Researcher: The target is a DUF2116 family Zn-ribbon domain-containing protein from a Bacteroidales bacterium: MGYDKNIRKMPVCLECGNRIRYGRTDKKFCCEDCRTKHHNDLARAGRSFRNKVIAIINRNYEILDGILRMGMDSADLVDLSALGFAPGMVTSYRHIGKHDVFTCYDIKYIMTKTRIYSIVKINNLSVNLQIKTEMKDQ

The starting design is a 68-residue minibinder: SREMRDIYGYSKILKKRGPTDAQVQQKVNEIRRVSGITLTPAEVRDFIENVESPEGKALFQELLRAAQ

Predicted starting complex, target first:
């Protein structure tokens, strides 16, 4: 290995860890296969993380939908937590008047430190009523 | 099964509120669907009332085994 000082200053491949033997000193990968694998692995890891977050939100939705299917519109957070409800995992938040109003997809609710209440689906009925009201005004 | 564990968790909520006849019948149907076991409405009311008791927990374990 009769390499000069420049080879010893060359970076290692971010994917395989082998010393990069040729090219610019800011080269990040020894070959196209390593570059592609590294970028694909990063993309896969990003998708995996986002899917885990979505699964938590989906579970919250299942729990709230179950409350609605029983004909109820409120529950204690301790009981929801026992079902696996994660209070911080929401799709939107607004503070309106004195209330903290949240959504989980198409379900809206108010949350306090101990309870969730006014659980309602902001569904086709709510949207349809708004549409019909606007159409009547036309 | 998660569905049967959920049925147990919702039963605690129903106990706090006092279940209606419609809610009891819904729970009869859900237990039959998930476990294959048909309970009467009276048996489901007793299950909900005793959900945290040893008797309720024993029935839950039986239902859970039936649901695989």
């Amino acid at each position: 290995m009769g390499y000069d000082k420049n080879i010893r200053k060359m970076p290692v491949c971010l994917e395989c860890g082998n010393r990069i033997r040729y090219g610019r000193t800011d080269k990040k990968f020894c070959c196209e296969d390593c570059r592609t694998k590294h970028h694909n692995d990063l993309a896969r890891a990003g998708r995996s993380f986002r899917n885990k977050v979505i699964a938590i939100i989906n579970r919250n939705y299942e729990i709230l939908d179950g409350i609605l299917r029983m004909g109820m519109d409120s529950a204690d957070l301790v009981d929801l937590s026992a079902l696996g409800f994660a209070p911080g995992m929401v799709t939107s938040y607004r503070h309106i008047g004195k209330h903290d109003v949240f959504t989980c997809y198409d379900i809206k609710y108010i949350m306090t430190k101990t309870r969730i209440y006014s659980i309602v689906k902001i569904n086709n009925l709510s949207v349809n009523l708004q549409i019909k009201t606007e159409m009547k005004d036309q | 099964s998660r569905e049967m564990r959920d049925i147990y968790g919702y039963s605690k909520i129903l106990k706090k509120r006092g279940p209606t006849d419609a809610q009891v019948q819904q729970k009869v149907n859900e237990i039959r669907r998930v476990s294959g076991i048909t309970l009467t409405p009276a048996e489901v009311r007793d299950f909900i009332e005793n959900v945290e008791s040893p008797e309720g927990k024993a029935l839950f374990q039986e239902l859970l085994r039936a649901a695989q």

Where do they meet?

Modeller: Mainly along the binder's first helix. Its Tyr10, Ile13, Leu14 and Arg17 cover a largely hydrophobic target patch that includes Gly66, Ile67, Met70, Met72 and Leu83. On either side, binder Asp6 pairs with target Arg59, and binder Lys16 with target Asp76 and Asp79. The second helix adds hydrogen bonds to the target's backbone. All structures and binding changes here are predictions, not measurements.

Researcher: Call the best design so far the parent. What does D6Q do to the starting one?

Modeller: Computed binding goes down sharply. Glutamine lacks the negative charge that binder Asp6 uses for its salt bridge with target Arg59, which is the likely cause. The design cannot be placed reliably on the target, so its contacts are unknown.

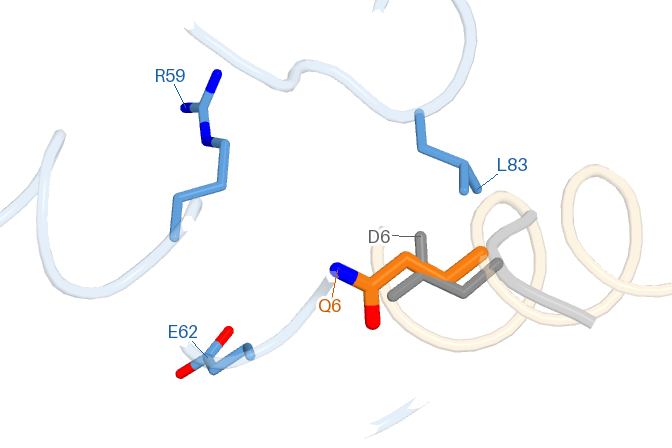
D6Q near target Arg59, Glu62 and Leu83, with the old side chain gray, the new one orange and target residues blue. Here and below, any dashes link polar atoms that lie close in one sampled model; some don't hold up in repeat predictions, and the text doesn't count them.

Researcher: And R2E with I13A?

Modeller: The modelled interaction gets much weaker, and no dependable structure emerges. Glutamate should relieve the repulsion between binder Arg2 and target Arg59, but alanine removes most of the side chain that Ile13 rests against target Met72 and Asp79. That loss may dominate, though the two effects cannot be separated.

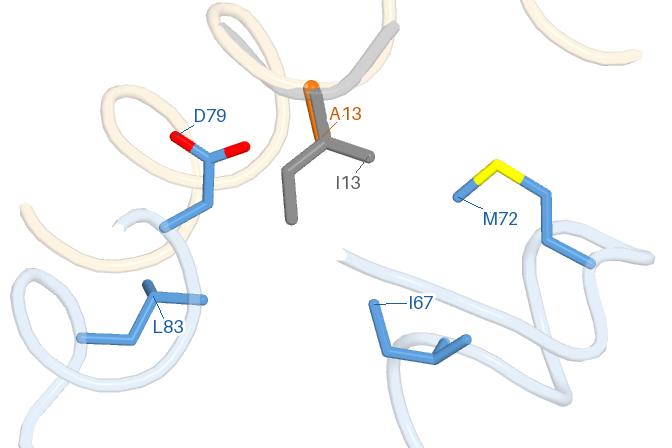
I13A laid onto the parent's pose, with target Ile67, Met72, Asp79 and Leu83.

Researcher: What about D6S and R17K?

Modeller: They are predicted to diminish binding greatly, leaving the binder's position uncertain. Serine cannot keep the salt bridge to target Arg59, echoing D6Q. Lysine preserves the charge of binder Arg17 but may fit differently against target Met72.

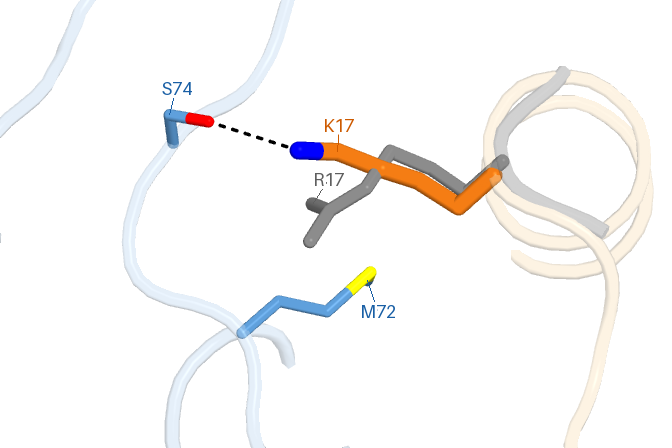
R17K beside target Met72 and Ser74.

Researcher: How does R17Q with F60Y fare?

Modeller: Computed binding stays about level, so the parent is kept. Binder Gln17 still lies against target Met72 and adds a hydrogen bond to the backbone of Ser74, while binder Ile13 picks up target Ile67 and Ala75. Position 60, in the binder's fourth helix, makes no lasting contact either way. Extra contacts need not bring a gain.

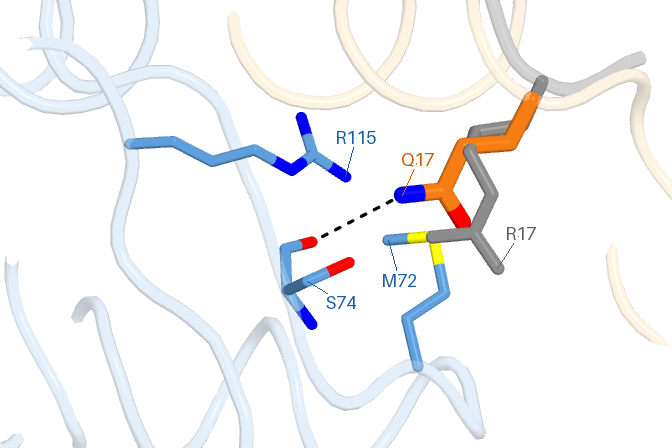
R17Q with target Met72, Ser74 and Arg115.

Researcher: What happens with I13V and L14V?

Modeller: The modelled interaction becomes far weaker, with no trustworthy placement. In the parent, these neighbours on the first helix cover target Met70, Met72 and Asp79. Valines are shorter and less favorable in a helix, so both coverage and helix stability may suffer.

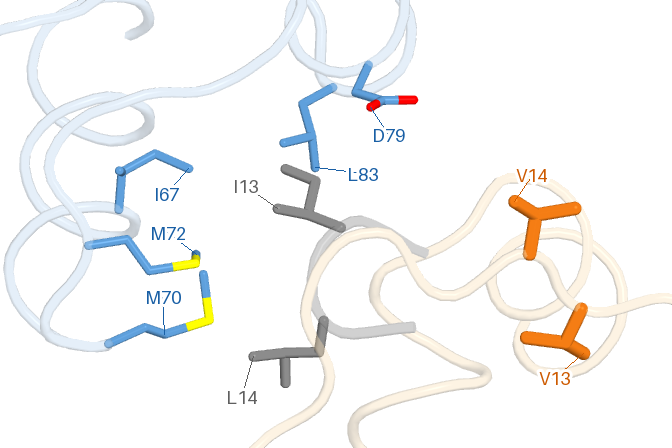
I13V and L14V laid onto the parent's pose, near target Met70, Met72 and Asp79.

Researcher: And R2A together with D6E?

Modeller: Computed binding falls steeply, and the complex is too uncertain to interpret. Alanine removes a positive charge near target Arg59, while glutamate keeps the acid at binder position 6 but lengthens it. The salt bridge may need aspartate's geometry, or binder Arg2 may contribute more than its contacts suggest.

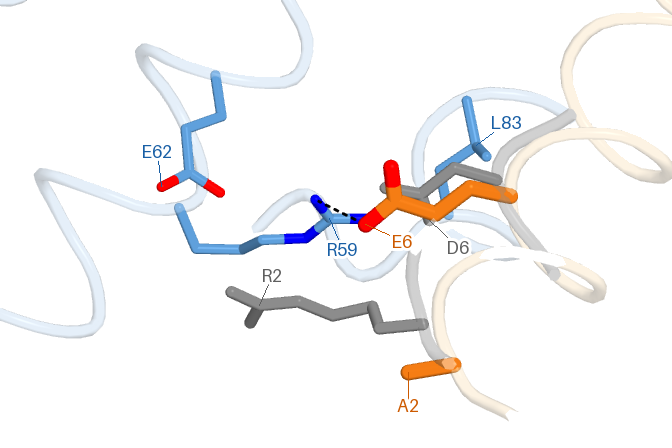
D6E and R2A near target Arg59, Glu62 and Leu83.

Researcher: What does R17Q do alongside V51I?

Modeller: This pair is predicted to boost binding, and the design becomes the parent. Binder Gln17 sits against target Met72 as arginine did, and position 51, in a binder loop, has no steady partner on the target before or after. The contacts do not explain the gain, and neither substitution can take sole credit.

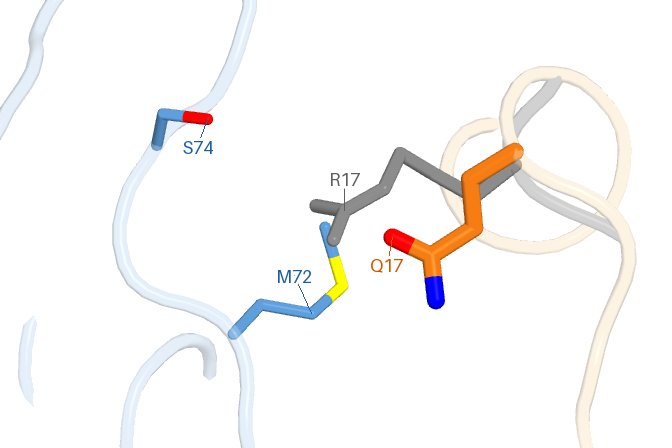
R17Q beside target Met72 and Ser74.

Researcher: From that parent, what about R2L and K27R?

Modeller: Computed binding goes down. In this parent, binder Arg2 forms a salt bridge with target Glu62 despite lying near Arg59, whereas leucine holds no contact. Position 27, in the binder's second helix, only grazes target Met70 with either residue. The lost bridge seems the likelier cause, even though binder Leu14 gains contact with target Met72.

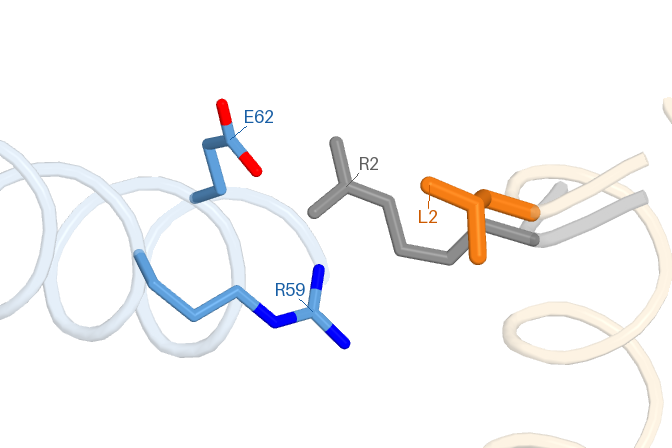
R2L near target Arg59 and Glu62.

Researcher: How about I13V with K16R?

Modeller: The modelled interaction gets much weaker. Yet binder Val13 touches target Ile67 and Met70 as well as Met72 and Asp79, and binder Arg16 keeps the salt bridges to target Asp76 and Asp79. Binder Asp6 slips off target Leu83, but new hydrogen bonds appear elsewhere, so the contacts offer no clear explanation.

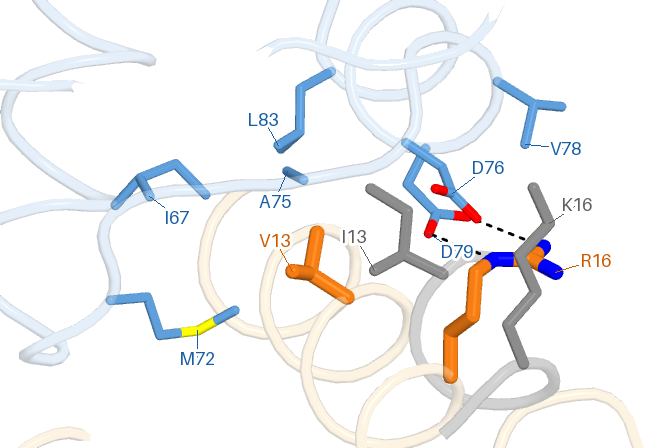
I13V and K16R with target Ile67, Met72, Asp76 and Asp79.

Researcher: And Y10M with K16R?

Modeller: A large drop in binding is predicted. Binder Met10 covers much the same patch as tyrosine but loses the hydrogen bond to the backbone of target Ile63. Binder Arg16 keeps its salt bridges, with less packing against target Asp79. The missing ring and hydroxyl may matter, but K16R, shared with the previous design, is also suspect.

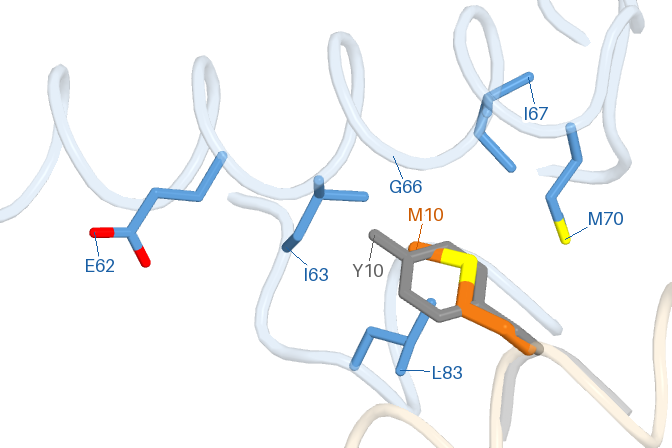
Y10M among target Ile63, Gly66, Ile67, Met70 and Leu83.

Researcher: What do Y10F and I13L give?

Modeller: Computed binding goes down a long way. Phenylalanine keeps the ring but has no hydroxyl to bond with the backbone of target Ile63, and it loses touch with Ile67. Binder Leu13 trades target Met72 for Met70. Either substitution could be responsible, suggesting that hydrophobic character alone does not satisfy this patch.

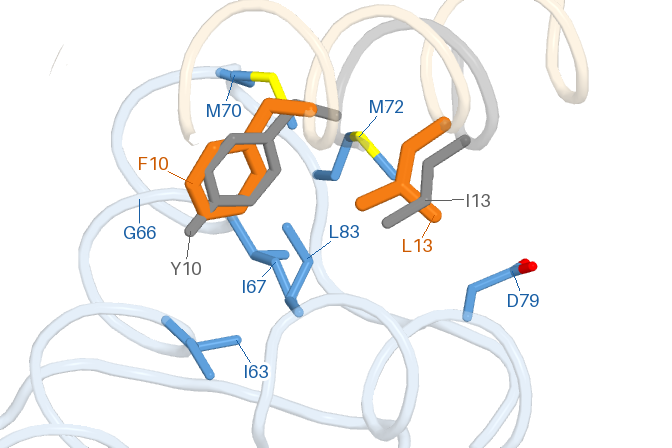
Y10F and I13L with target Ile63, Ile67, Met70, Met72 and Asp79.

Researcher: And Y10S alone?

Modeller: It is predicted to diminish binding severely, and no reliable arrangement remains. Serine has a hydroxyl, but is probably too short to reach the backbone of target Ile63 or cover Gly66, Ile67, Met70 and Leu83. This single substitution ties the loss directly to binder Tyr10.

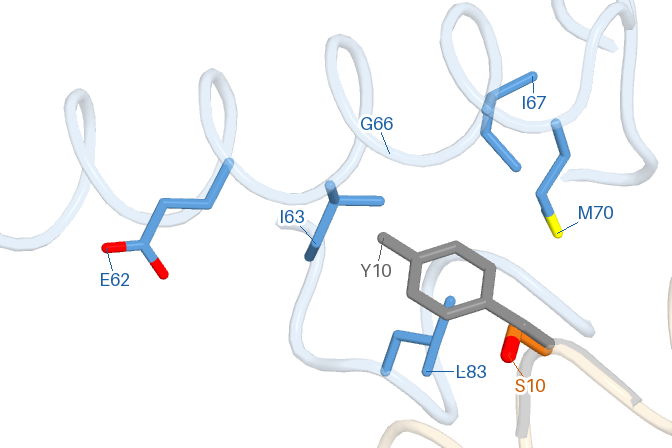
Y10S among target Ile63, Gly66, Ile67, Met70 and Leu83.

Researcher: What about Q17E with F60Y?

Modeller: The modelled interaction gets stronger, and both substitutions pass into the new parent. Binder Glu17 stays against target Met72, and its negative charge adds a salt bridge with Arg115 on a target strand. Binder Tyr60 has no persistent contact, so the bridge is the plausible cause, though it is not isolated. Binder Asp6 loses contact with target Leu83, which therefore seems dispensable.

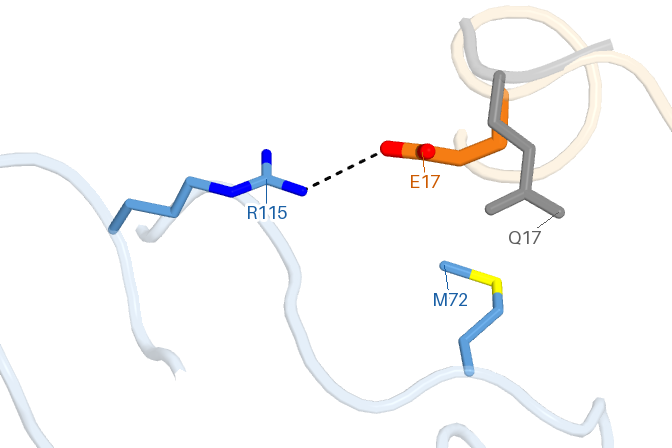
Q17E with target Met72 and Arg115.

Researcher: How does that parent respond to R2Q and Q23M?

Modeller: Its computed binding goes down. Binder Gln2 gives up the salt bridge with target Glu62 and only brushes Arg59. In the second helix, the side chain of Met23 cannot make glutamine's hydrogen bond to the backbone of target Met70, and merely skims Met70 and Met72. Both lost polar contacts may contribute.

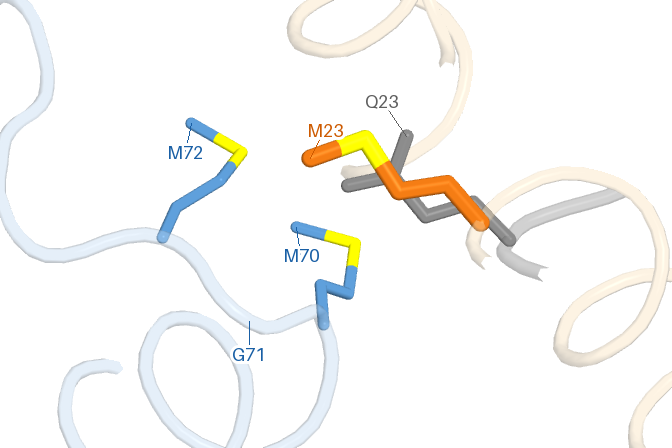
Q23M near target Met70, Gly71 and Met72.

Researcher: And to Y10I with Q23L?

Modeller: The modelled interaction weakens greatly, and the binder has no clear position. Neither new side chain can form the hydrogen bonds that binder Tyr10 and Gln23 make to the backbone of target Ile63 and Met70. Branched isoleucine is probably also a poor replacement for a flat ring over target Gly66.

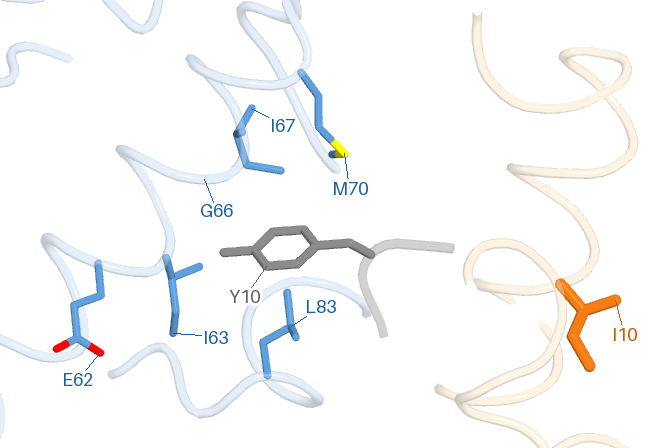
Y10I laid onto the parent's pose, with target Ile63, Gly66, Ile67 and Met70.

Researcher: What does K27G do?

Modeller: Computed binding goes up, making this design the parent. Binder position 27 hardly meets target Met70 with either residue, but contacts shift elsewhere. Binder Tyr10 and Leu14 gain target Met72, and binder Arg2 settles against target Arg59. Meanwhile binder Leu14, Lys16 and Glu17 lose packing against target Met70, Asp79 and Met72, respectively. Removing the lysine may let the helices seat differently, an indirect effect.

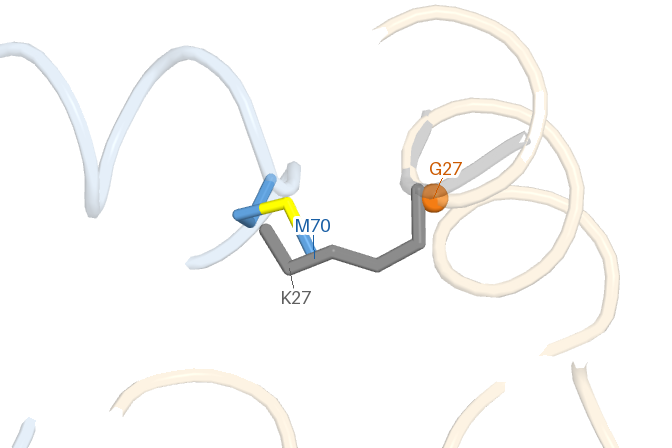
K27G near target Met70, with the old binder laid onto the new pose.

Researcher: What about D6Q with L14I on that background?

Modeller: They are predicted to diminish binding. Binder Ile14 reaches target Met70 as well as Met72, but binder Gln6 loses the salt bridge to target Arg59 and only grazes Glu62. Binder Arg2 also leaves target Arg59. This fits the earlier loss with D6Q alone, although the drop here is smaller.

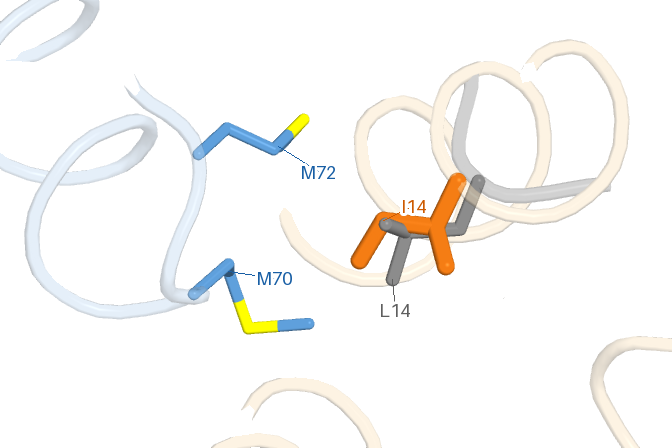
L14I beside target Met70 and Met72.

Researcher: And E17Y with E30D?

Modeller: The modelled interaction gets far weaker. Binder Tyr17 avoids glutamate's repulsion from target Asp76 and Asp79, but replaces the salt bridge to Arg115 with a hydrogen bond. In the second helix, Asp30 gains a salt bridge to target Arg69 while losing glutamate's packing against Arg69 and Met70. Binder Tyr10 and Gln23 also lose target Met72 and Gly71, respectively, so the cost may be spread across the interface.

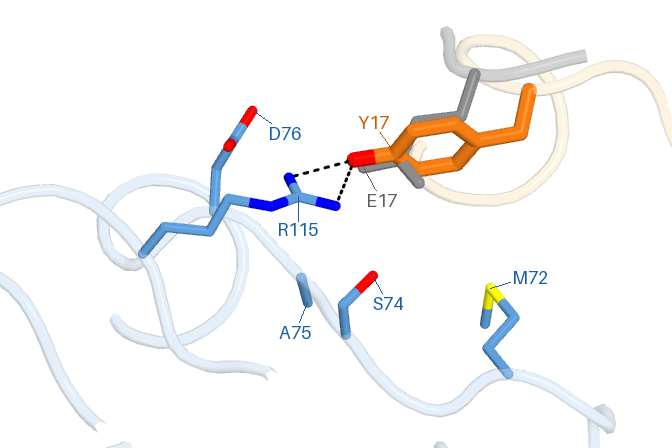
E17Y near target Met72, Asp76 and Arg115.

Researcher: What comes of E17P with E30R?

Modeller: Computed binding drops heavily, with no credible model of the complex. Proline removes the salt bridge to target Arg115 and may distort the binder's first helix. Binder Arg30 would also bring a positive charge close to target Arg69. Any of these could contribute.

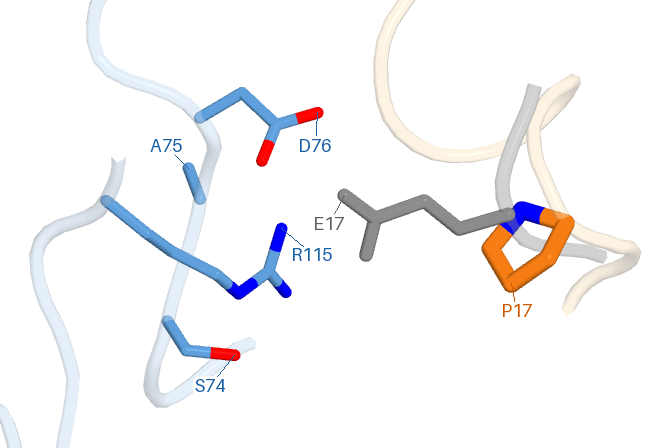
E17P laid onto the parent's pose, near target Ser74, Ala75, Asp76 and Arg115.

Researcher: Which design is best overall?

Modeller: The parent that emerges with K27G: SREMRDIYGYSKILKKEGPTDAQVQQGVNEIRRVSGITLTPAEVRDFIENIESPEGKALYQELLRAAQ

Relative to the start it carries R17E, K27G, V51I and F60Y. Its modelled interaction is much stronger, and its interface is predicted with confidence.

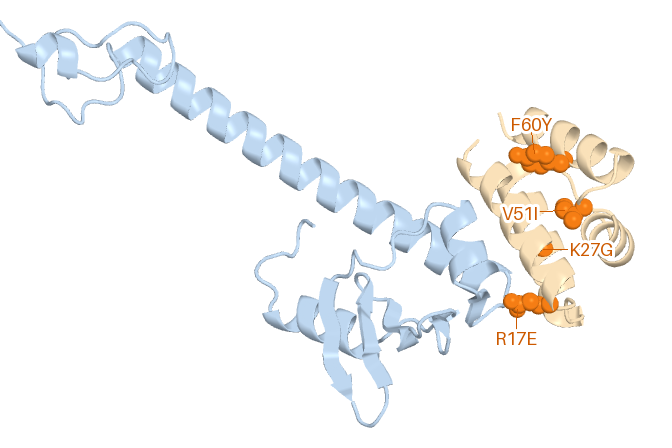
The whole final complex, with the target pale blue, the binder pale orange and side chains that differ from the start as orange spheres.

Researcher: So what does this target want from a binder?

Modeller: The predictions favor a helix with tyrosine at position 10, its ring covering the target's hydrophobic patch and its hydroxyl reaching the backbone of Ile63. Beside it, they favor keeping binder Ile13 and Leu14 against target Met72, though that evidence comes from paired substitutions.

Around this core they favor matched charges: binder Asp6 with target Arg59 most clearly, then binder Glu17 with target Arg115, binder Arg2 with target Glu62, and binder Lys16 with target Asp76 and Asp79. On the second helix, they favor Gln23 bonding to the target's backbone, Glu30 lying against target Arg69 and Met70, and glycine over lysine at position 27.

They argue against replacing binder Tyr10, removing the charge of Asp6, shrinking the hydrophobic side chains or putting proline in the first helix. Even conservative swaps deserve caution, since designs containing D6E, I13V or K16R all lose much of their predicted binding.